The target is a HalOD1 output domain-containing protein from Halobacteria, or possibly one domain of it.

Target sequence: MSETASDAVRTDYHGTRPSEAVVLAVADARDTDPLDLEPLNNVIDPDALDRLFQSAGEESTVGELSFTMEGCEVVVHGDGDIVVTPPVTADEGGGPVAVRED

Starting antibody Fv, with its heavy chain (HC) and light chain (LC) each numbered sequentially: VH: QVQLQESGAEVMKPGASVKISCKATGYSITDDDIEWVKQRPGHGLEWIGEIVPGLGIPYYNEKFKGKATFTADTSSNTAYMQLSSLTSEDSAVYYCARSNDVNDYWGQGTTLTVSS VL: DIELTQSPATLSVTPGDSVSLSCRASQSVNNNLHWYQQKSHESPRLLIKYASTLQSGIPSRFSGSGSGTDFTLSINSVETEDFGMYFCQQTGGVDVTFGGGTKLEIK

Structure prediction before any mutation:
């Protein structure tokens, strides 16, 4: 829960397309090459994403948009921020790793 | 020394699909976008769209959504455009071009002829 | 889409003449207007970027001017190698568009 918040990747899309910023942030959150991710256009239309958050004159027509990519929760904010939260290590409960006999 | 080399001319039947390649030499395709442009006699130049090869993100002109599909293979330094459900309206010369805000380098063009 | 209207469609000149080619945009593109030359059986070649910036390797007899909606490509003292098609391109809108072209031909 708070571990998820501390692992989140936070960036913005000022100076670039929101679609590009999303892919880079997800790759960062998964610690992998952007080209090893599932294609963004399997999840959301990159042109539609960019048009939604780069509307001329009015940056706040949409407060935020969220979707899942690579198991990460992606939130794109109308103010320019992007937050990518990787999947929580579910119910392994952080099991007592100190007891591994390796 | 930058060069974009496209695949050779194609003659196809209606309903088929074709994949045109654009191999870059002299730079890495991850450094700049690759754009695709269609040229038909009497119709001038039409922008089909572009791909960001380093991120694998395609952007399409609305007219070509569902017709064109862009991919890239960075290990071979090659971009691809697939055209599906070919009709005679797809007969044209197709260019790839490097985009660093402007199209400073162009491939030699691939002639596609769709005839029954 | 932003439409680009080029005029004239054909311009017939004698080598040594100076000429101007027009490109008009249906709405402002600021300076996001670029010029290309295409000779017969060749790929387009970038001449002018951002309305007025000469691309490296292009002869200085080519120049560009204008902003907003009205743009001009000028060729001072046309040479025989200059005959061919000329296209303007805008990159200021959502989708890139090209003008219909001007054919520069020998009189």
């Amino acid at each position: 829960m708070s571990e998820t918040a501390s692992d989140a990747v936070r960036t913005d899309y000022h100076g670039t397309r929101p679609s590009e910023a999303v892919v880079l942030a997800v790759a960062d959150a998964r610690d992998t090459d952007p080209l090893d991710l599932e294609p963004l256009n399997n999840v959301i239309d990159p042109d539609a994403l960019d048009r939604l958050f780069q509307s001329a004159g009015e940056e706040s027509t949409v407060g935020e948009l969220s979707f899942t990519m690579e198991g990460c929760e992606v939130v794109v904010h109308g103010d320019g921020d992007i937050v990518v939260t990787p999947p929580v290590t579910a119910d392994e409960g952080g099991g007592p790793v100190a007891v591994r006999e390796d | 020394q930058v060069q974009l080399q496209e695949s050779g001319a194609e003659v196809m039947k209606p309903g088929a699909s074709v994949k045109i390649s654009c191999k870059a030499t002299g730079y890495s395709i991850t450094d700049d976008d690759i754009e695709w442009v269609k040229q038909r006699p009497g119709h001038g130049l039409e922008w089909i769209g572009e791909i960001v090869p380093g991120l694998g993100i395609p952007y399409y002109n609305e007219k070509f959504k569902g017709k064109a599909t862009f991919t890239a293979d960075t290990s071979s330094n090659t971009a691809y455009m697939q055209l599906s459900s070919l009709t005679s309206e797809d007969s044209a010369v197709y260019y790839c071009a490097r985009s660093n805000d402007v199209n400073d380098y162009w491939g030699q063009g691939t002639t596609l002829t769709v005839s029954s | 889409d932003i439409e680009l209207t080029q005029s004239p469609a054909t311009l017939s000149v004698t080598p040594g003449d100076s000429v101007s080619l027009s490109c008009r945009a249906s709405q402002s593109v600021n300076n996001n207007l670029h010029w290309y030359q295409q000779k017969s059986h060749e790929s387009p070649r970038l001449l002018i970027k951002y309305a007025s910036t000469l691309q490296s390797g292009i002869p200085s007899r080519f120049s560009g001017s204008g902003s907003g909606t009205d743009f001009t490509l000028s060729i001072n003292s046309v040479e025989t190698e200059d005959f061919g098609m000329y296209f303007c391109q805008q990159t200021g809108g959502v989708d890139v568009t090209f003008g219909g072209g001007t054919k520069l031909e020998i009189k």

All structures here came from a computer model, and the effects on binding were predicted from them, not measured.

## Mutant 1: HC L55E/P58N

Both mutations fell in CDR-H2. HC Leu55 lay against the target's helical residues Glu20, Val23, Leu24 and Pro34, while HC Pro58 rested on target Asn41. The pair was predicted to diminish binding greatly.

The model could not place this mutant reliably. Glutamate would bring a negative charge onto a mostly greasy patch beside target Glu20, a plausible cause, though P58N may have contributed.

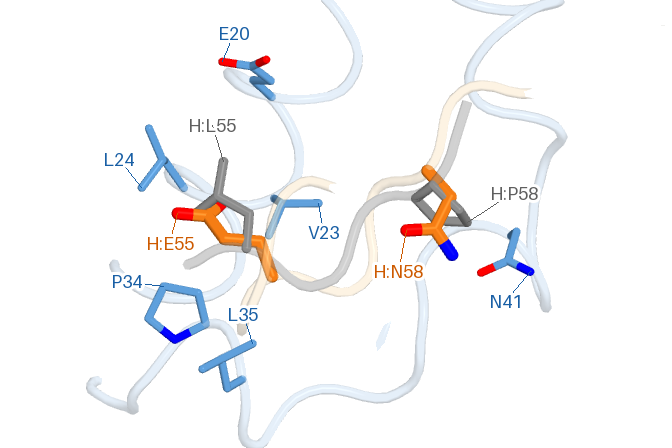
HC L55E/P58N laid onto the earlier pose near target Glu20, Val23, Leu24, Pro34 and Asn41, with old side chains gray, new ones orange and target residues blue. These views use one predicted model apiece and draw its polar contacts as dashes; some don't hold up in repeat predictions, and the text doesn't count them.

## Mutant 2: LC N30G

LC Asn30, in CDR-L1, had no lasting contact with the target. Given N30G, the mutant was expected to roughly equal the starting design in binding.

Glycine made no steady contact either, so there was probably little to gain or lose here. The mutation was not kept.

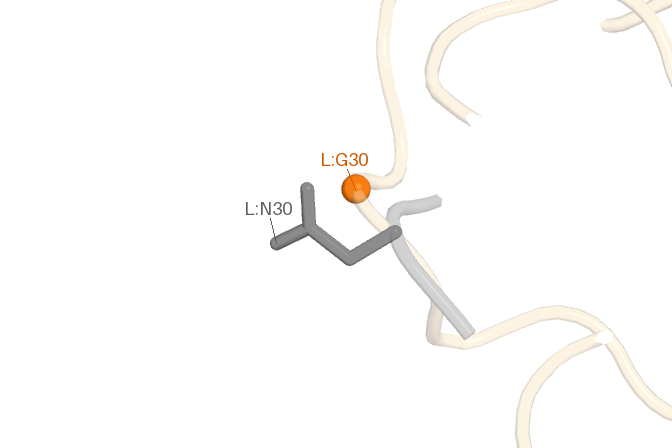
LC N30G, with no target residue close enough to draw.

## Mutant 3: HC L55I/S99Q

This mutant swapped HC Leu55, on the patch around target Val23 and Leu24, for its isomer, and changed HC Ser99, a CDR-H3 residue without a steady target contact. In the prediction, the combination seemed to hurt binding badly.

No dependable complex emerged. Isoleucine is as greasy as leucine but branches closer to the backbone, so shape may matter here. An effect of S99Q could not be excluded.

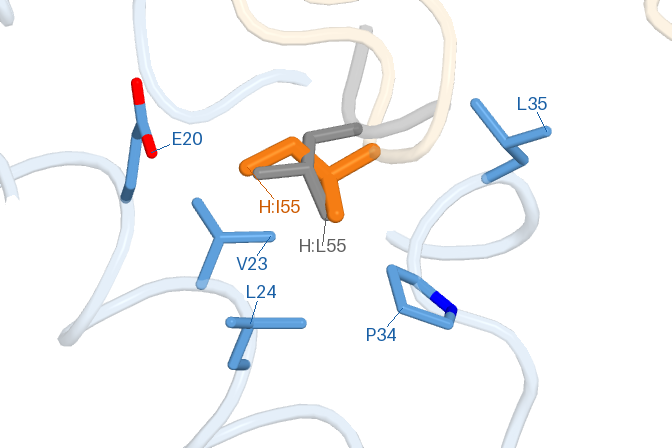
HC L55I beside target Glu20, Val23, Leu24, Pro34 and Leu35.

## Mutant 4: HC G54R

HC Gly54, in CDR-H2, only grazed target Pro34 and Leu35. G54R left predicted binding about the same.

The arginine formed a salt bridge with target Glu20. Such pairs can earn little once the cost of shedding water and immobilizing a long side chain is paid, which may have been the case here. Glycine stayed.

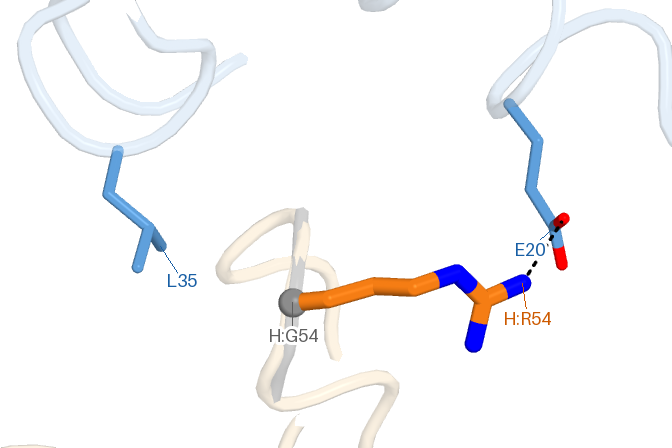
HC G54R with target Glu20 and Leu35.

## Mutant 5: HC D33E and LC D95W

HC Asp33, in CDR-H1, brushed the target's loop residue Arg17, and LC Asp95, in CDR-L3, formed a salt bridge with target Arg51. Modelled binding was essentially unaffected by the two mutations.

HC Glu33 sat near the like charge of target Glu20, and LC Trp95 only skimmed target Asp47 and Arg51. The lost salt bridge was perhaps dispensable, although opposing effects could have cancelled. Neither mutation was kept.

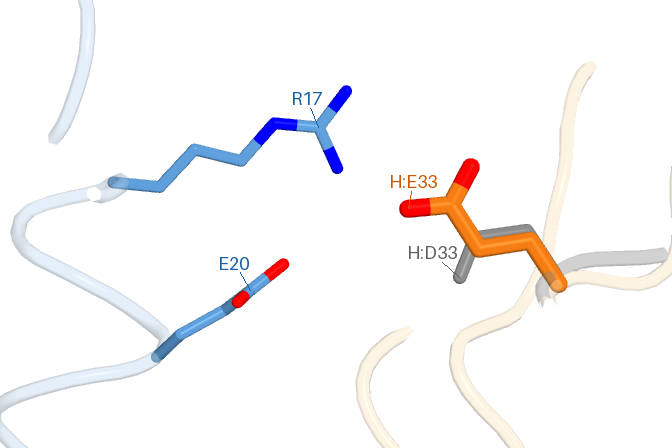
HC D33E near target Arg17 and Glu20.

## Mutant 6: HC L55V/G56M

These neighbors in CDR-H2 changed together. HC Leu55 covered the patch around target Val23, while HC Gly56 made only glancing contact with target Leu35. The mutant was expected to fall far short of the starting design in binding.

Its position on the target was uncertain. Valine is shorter than leucine and may not span the patch, but this mutant could not separate that from the effect of the added methionine.

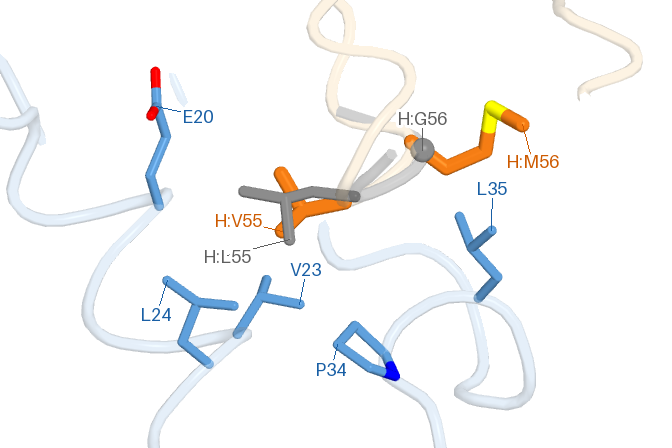
HC L55V/G56M beside target Glu20, Val23, Leu24, Pro34 and Leu35.

## Mutant 7: HC L55I and LC Q55E

Isoleucine again replaced HC Leu55 against target Glu20, Val23, Leu24 and Pro34. This time it came with a mutation at LC Gln55, a CDR-L2 residue with no steady hold on the target. The pair seemed to do severe harm to predicted binding.

Again the model found no convincing arrangement. L55I had now fared badly with two different companions, both at positions without steady contacts, which pointed to the loss of leucine as the likely cause.

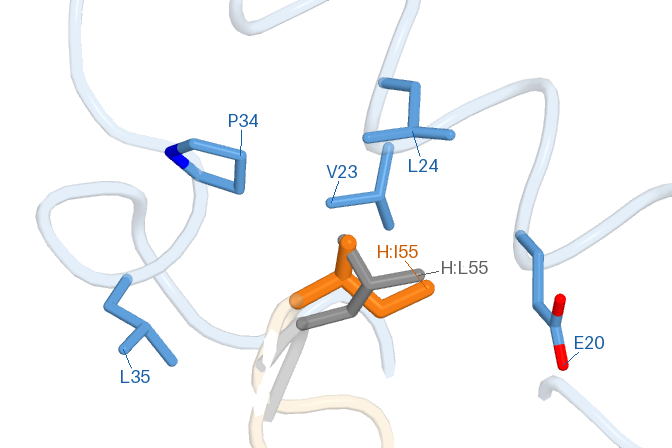
HC L55I facing target Glu20, Val23, Leu24, Pro34 and Leu35.

## Mutant 8: HC V52E/Y59W

In CDR-H2, HC Val52 lightly touched target Arg17 and Glu20. HC Tyr59 lay against target Arg17, Pro46 and Asp47 and hydrogen-bonded to Ser19. V52E/Y59W made computed binding much weaker.

The mutant had no trustworthy binding mode. Tryptophan is bulkier than tyrosine and lacks its hydroxyl, while the new glutamate could repel target Glu20. Either might have been enough.

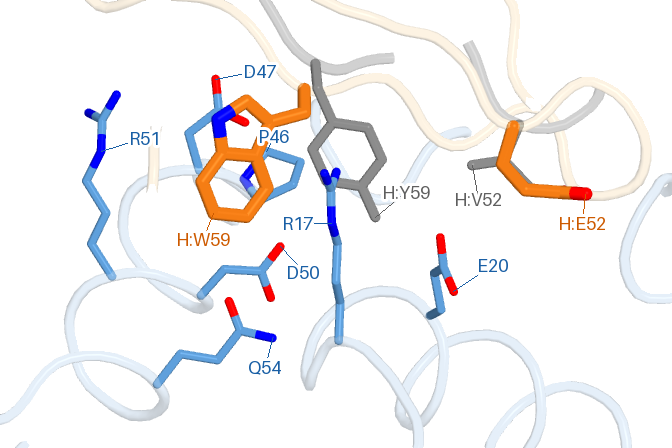
HC V52E/Y59W among target Arg17, Glu20, Pro46, Asp47, Asp50, Arg51 and Gln54.

## Mutant 9: HC P58H

This single mutation replaced HC Pro58, which simply rested against target Asn41. Predicted binding was enhanced by it, and the mutant became the best design so far.

HC His58 kept that contact and added hydrogen bonds to Asn41, including one involving the backbone. Proline has no backbone NH to donate and restricts a loop's shape, so removing it may have mattered as much as adding histidine.

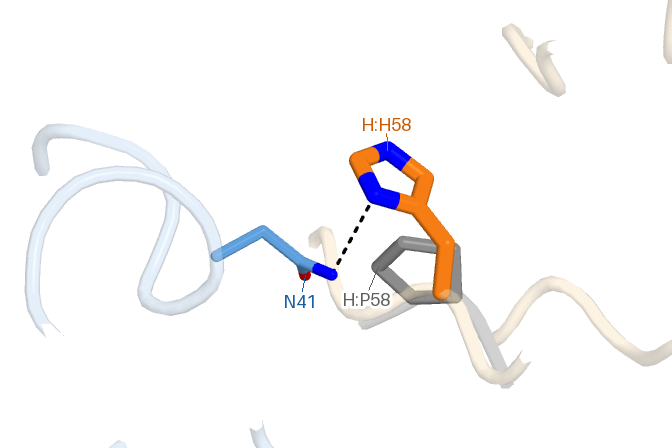
HC P58H next to target Asn41.

## Mutant 10: HC T30F/L55E

HC Thr30, in CDR-H1, just reached target Leu35, and HC Leu55 still occupied the patch around Val23 and Leu24. Given T30F/L55E, the mutant was expected to bind far less well than the best design so far.

As with mutant 1, the model could not settle on a complex. The two shared L55E, strengthening the suspicion that an acid suits this patch poorly. The effect of T30F alone remained unknown.

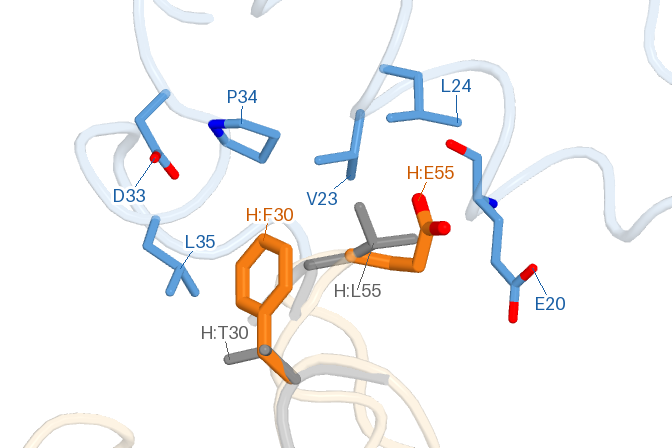
HC T30F/L55E laid onto the earlier pose, near target Glu20, Val23, Leu24, Asp33, Pro34 and Leu35.

## Mutant 11: LC D95H

In the model of the best design so far, LC Asp95 sat close to the like charge of target Asp47. D95H seemed to help predicted binding, and it was carried forward.

LC His95 hydrogen-bonded to target Asp47 and Arg51, although neighboring LC Val94 lost its contact with Arg51. Histidine probably relieved the repulsion while remaining polar enough for both partners. The tryptophan in mutant 5 had also removed the charge, but it hardly engaged either residue.

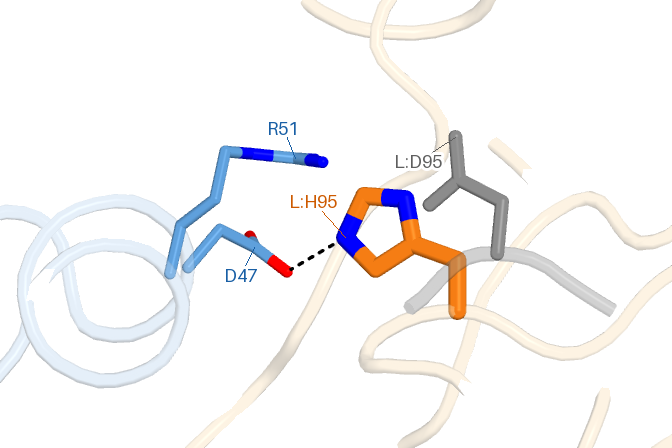
LC D95H with target Asp47 and Arg51.

## Mutant 12: HC Y59W

Here Y59W was tried alone. HC Tyr59 was nestled among target Arg17, Ser19, Pro46 and Asp47, with a hydrogen bond to Ser19. The mutation made predicted binding much weaker.

The model again failed to position the antibody with any certainty, so V52E was not needed for such a loss. This site probably depends on tyrosine's size, its hydroxyl or both.

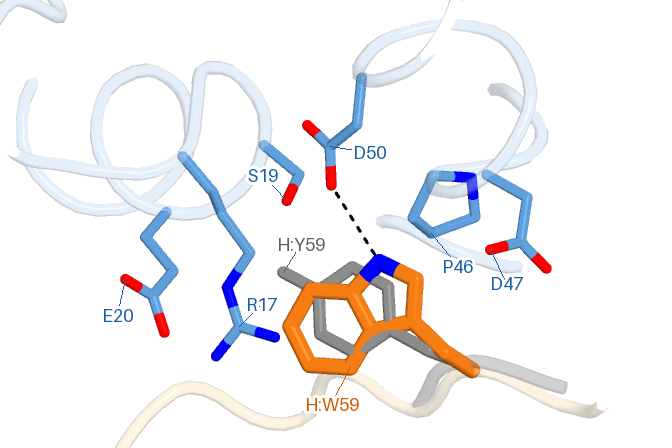
HC Y59W among target Arg17, Ser19, Glu20, Pro46, Asp47 and Asp50.

## Mutant 13: HC D33N/H58M

HC Asp33 now formed a salt bridge with target Arg17 but also lay near the negative Glu20. HC His58 leaned on target Asn41 and hydrogen-bonded to it. Modelled binding was greatly enhanced by the pair, and both mutations were kept.

HC Asn33 gave up the salt bridge and only brushed Glu20. HC Met58 retained the close contact and backbone hydrogen bond with Asn41, and LC Val94 regained target Arg51. Relief of charge repulsion may have helped, and histidine's extra hydrogen bond appeared dispensable, but neither mutation could be credited alone.

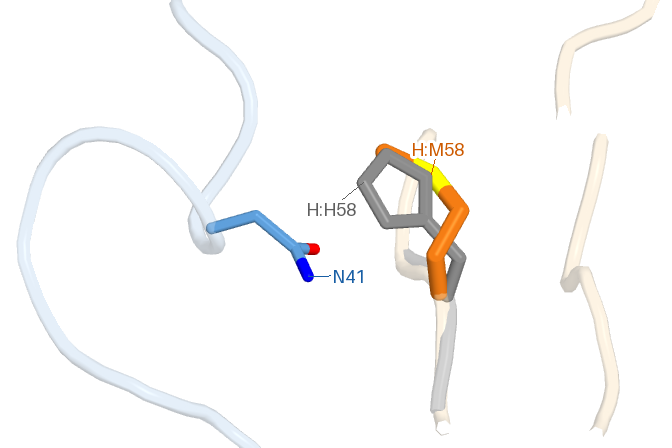
HC H58M next to target Asn41.

## Mutant 14: HC P53G and LC H95G

HC Pro53, in CDR-H2, grazed target Leu35, while LC His95 lay against target Asp47 and hydrogen-bonded to it. With glycine at both positions, the mutant was expected to roughly match the best design so far, and it was not adopted.

HC Gly53 still grazed Leu35, and LC Gly95 had no steady contact. HC Thr30 moved against Leu35, but HC Tyr59 no longer pressed on target Ser19, and LC Val94 lost target Asp50 and Arg51. These contacts did not readily explain the even result. Perhaps avoiding an acid at LC position 95 mattered more than histidine's bonds.

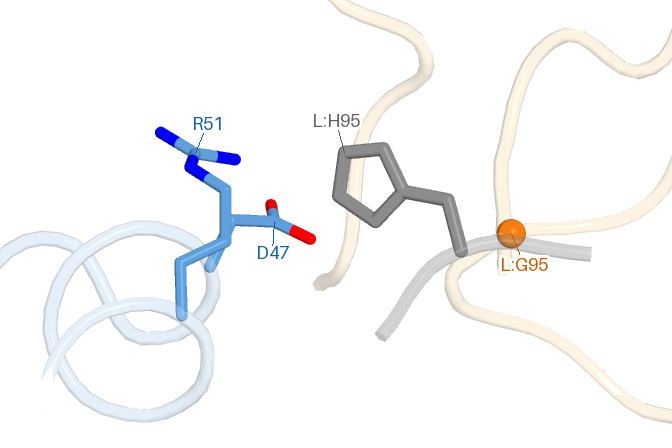
LC H95G near target Asp47 and Arg51.

## Mutant 15: HC P53V/G56M

HC Pro53 made slight contact with target Leu35, and HC Gly56 skimmed target Leu35, Pro39, Leu40 and Asn41. In the prediction, P53V/G56M seemed to help binding, and both mutations joined the best design so far.

HC Val53 remained marginal, whereas HC Met56 settled against Leu35 and the loop residue Pro39. Covering that nonpolar surface was a plausible source of the gain, though P53V may have contributed by reshaping the loop. Methionine's fit here also made L55V the likelier problem in mutant 6.

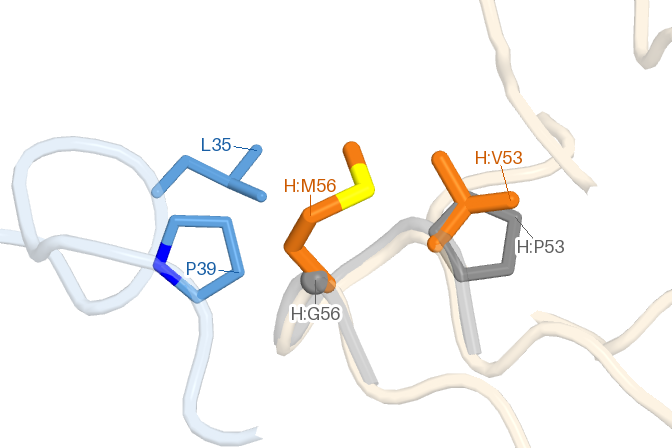
HC P53V/G56M beside target Leu35 and Pro39.

## Mutant 16: HC L55P

HC Leu55, still lying across target Glu20, Val23, Leu24 and Pro34, was changed on its own. L55P made predicted binding weaker and was dropped.

Of those partners, HC Pro55 kept only Val23, and HC Met56 lost target Leu35. Proline probably covered too little of the patch and disturbed its neighbor. The loss was milder than in earlier mutants at this position, but those had different backgrounds and second mutations.

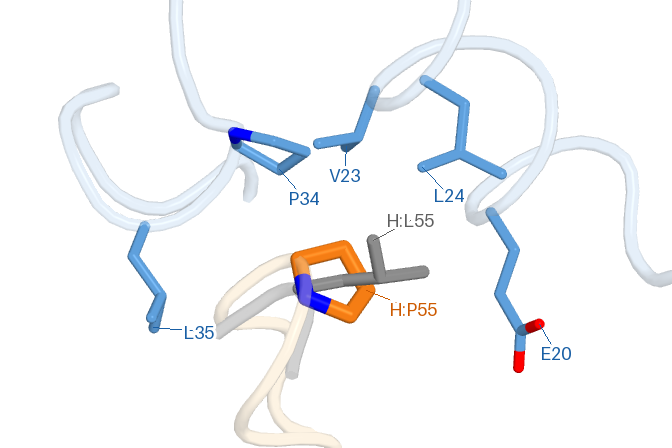
HC L55P beside target Glu20, Val23, Leu24, Pro34 and Leu35.

## What the predictions favor

The best design overall was mutant 15, carrying HC D33N/P53V/G56M/P58M and LC D95H. Its interface was modelled with confidence, and it was predicted to bind far better than the starting design.

Its sequence: VH: QVQLQESGAEVMKPGASVKISCKATGYSITDDNIEWVKQRPGHGLEWIGEIVVGLMIMYYNEKFKGKATFTADTSSNTAYMQLSSLTSEDSAVYYCARSNDVNDYWGQGTTLTVSS VL: DIELTQSPATLSVTPGDSVSLSCRASQSVNNNLHWYQQKSHESPRLLIKYASTLQSGIPSRFSGSGSGTDFTLSINSVETEDFGMYFCQQTGGVHVTFGGGTKLEIK

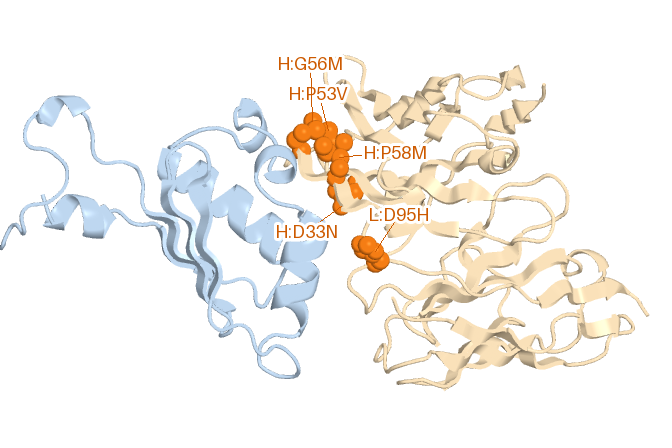
The whole final complex, with the target pale blue, the binder pale orange and side chains that differ from the start as orange spheres.

CDR-H2 carried most of the interface. The predictions favored leucine at HC 55, on the patch around target Val23, Leu24 and Pro34, and tyrosine at HC 59, between target Arg17, Ser19, Pro46 and Asp47. Between those anchors, the best design had nonpolar HC Met56 over target Leu35 and Pro39, HC Ile57 against Glu20, Val23 and Pro46, and HC Met58 with a backbone hydrogen bond to Asn41.

Around this core, HC Glu50 paired with target Arg17. In the framework, HC Lys65 paired with target Asp45 and Asp47, and HC Tyr60 made a backbone hydrogen bond to Asp47. LC Val94 lay against target Asp50 and Arg51. These positions were never mutated, so their importance was inferred only from contacts.

The predictions leaned toward neutral residues at HC 33 and LC 95, near the target's acidic Glu20 and Asp47, even at the cost of a salt bridge. They argued against proline at HC 58, tryptophan at HC 59, and acidic, beta-branched or proline replacements for HC Leu55.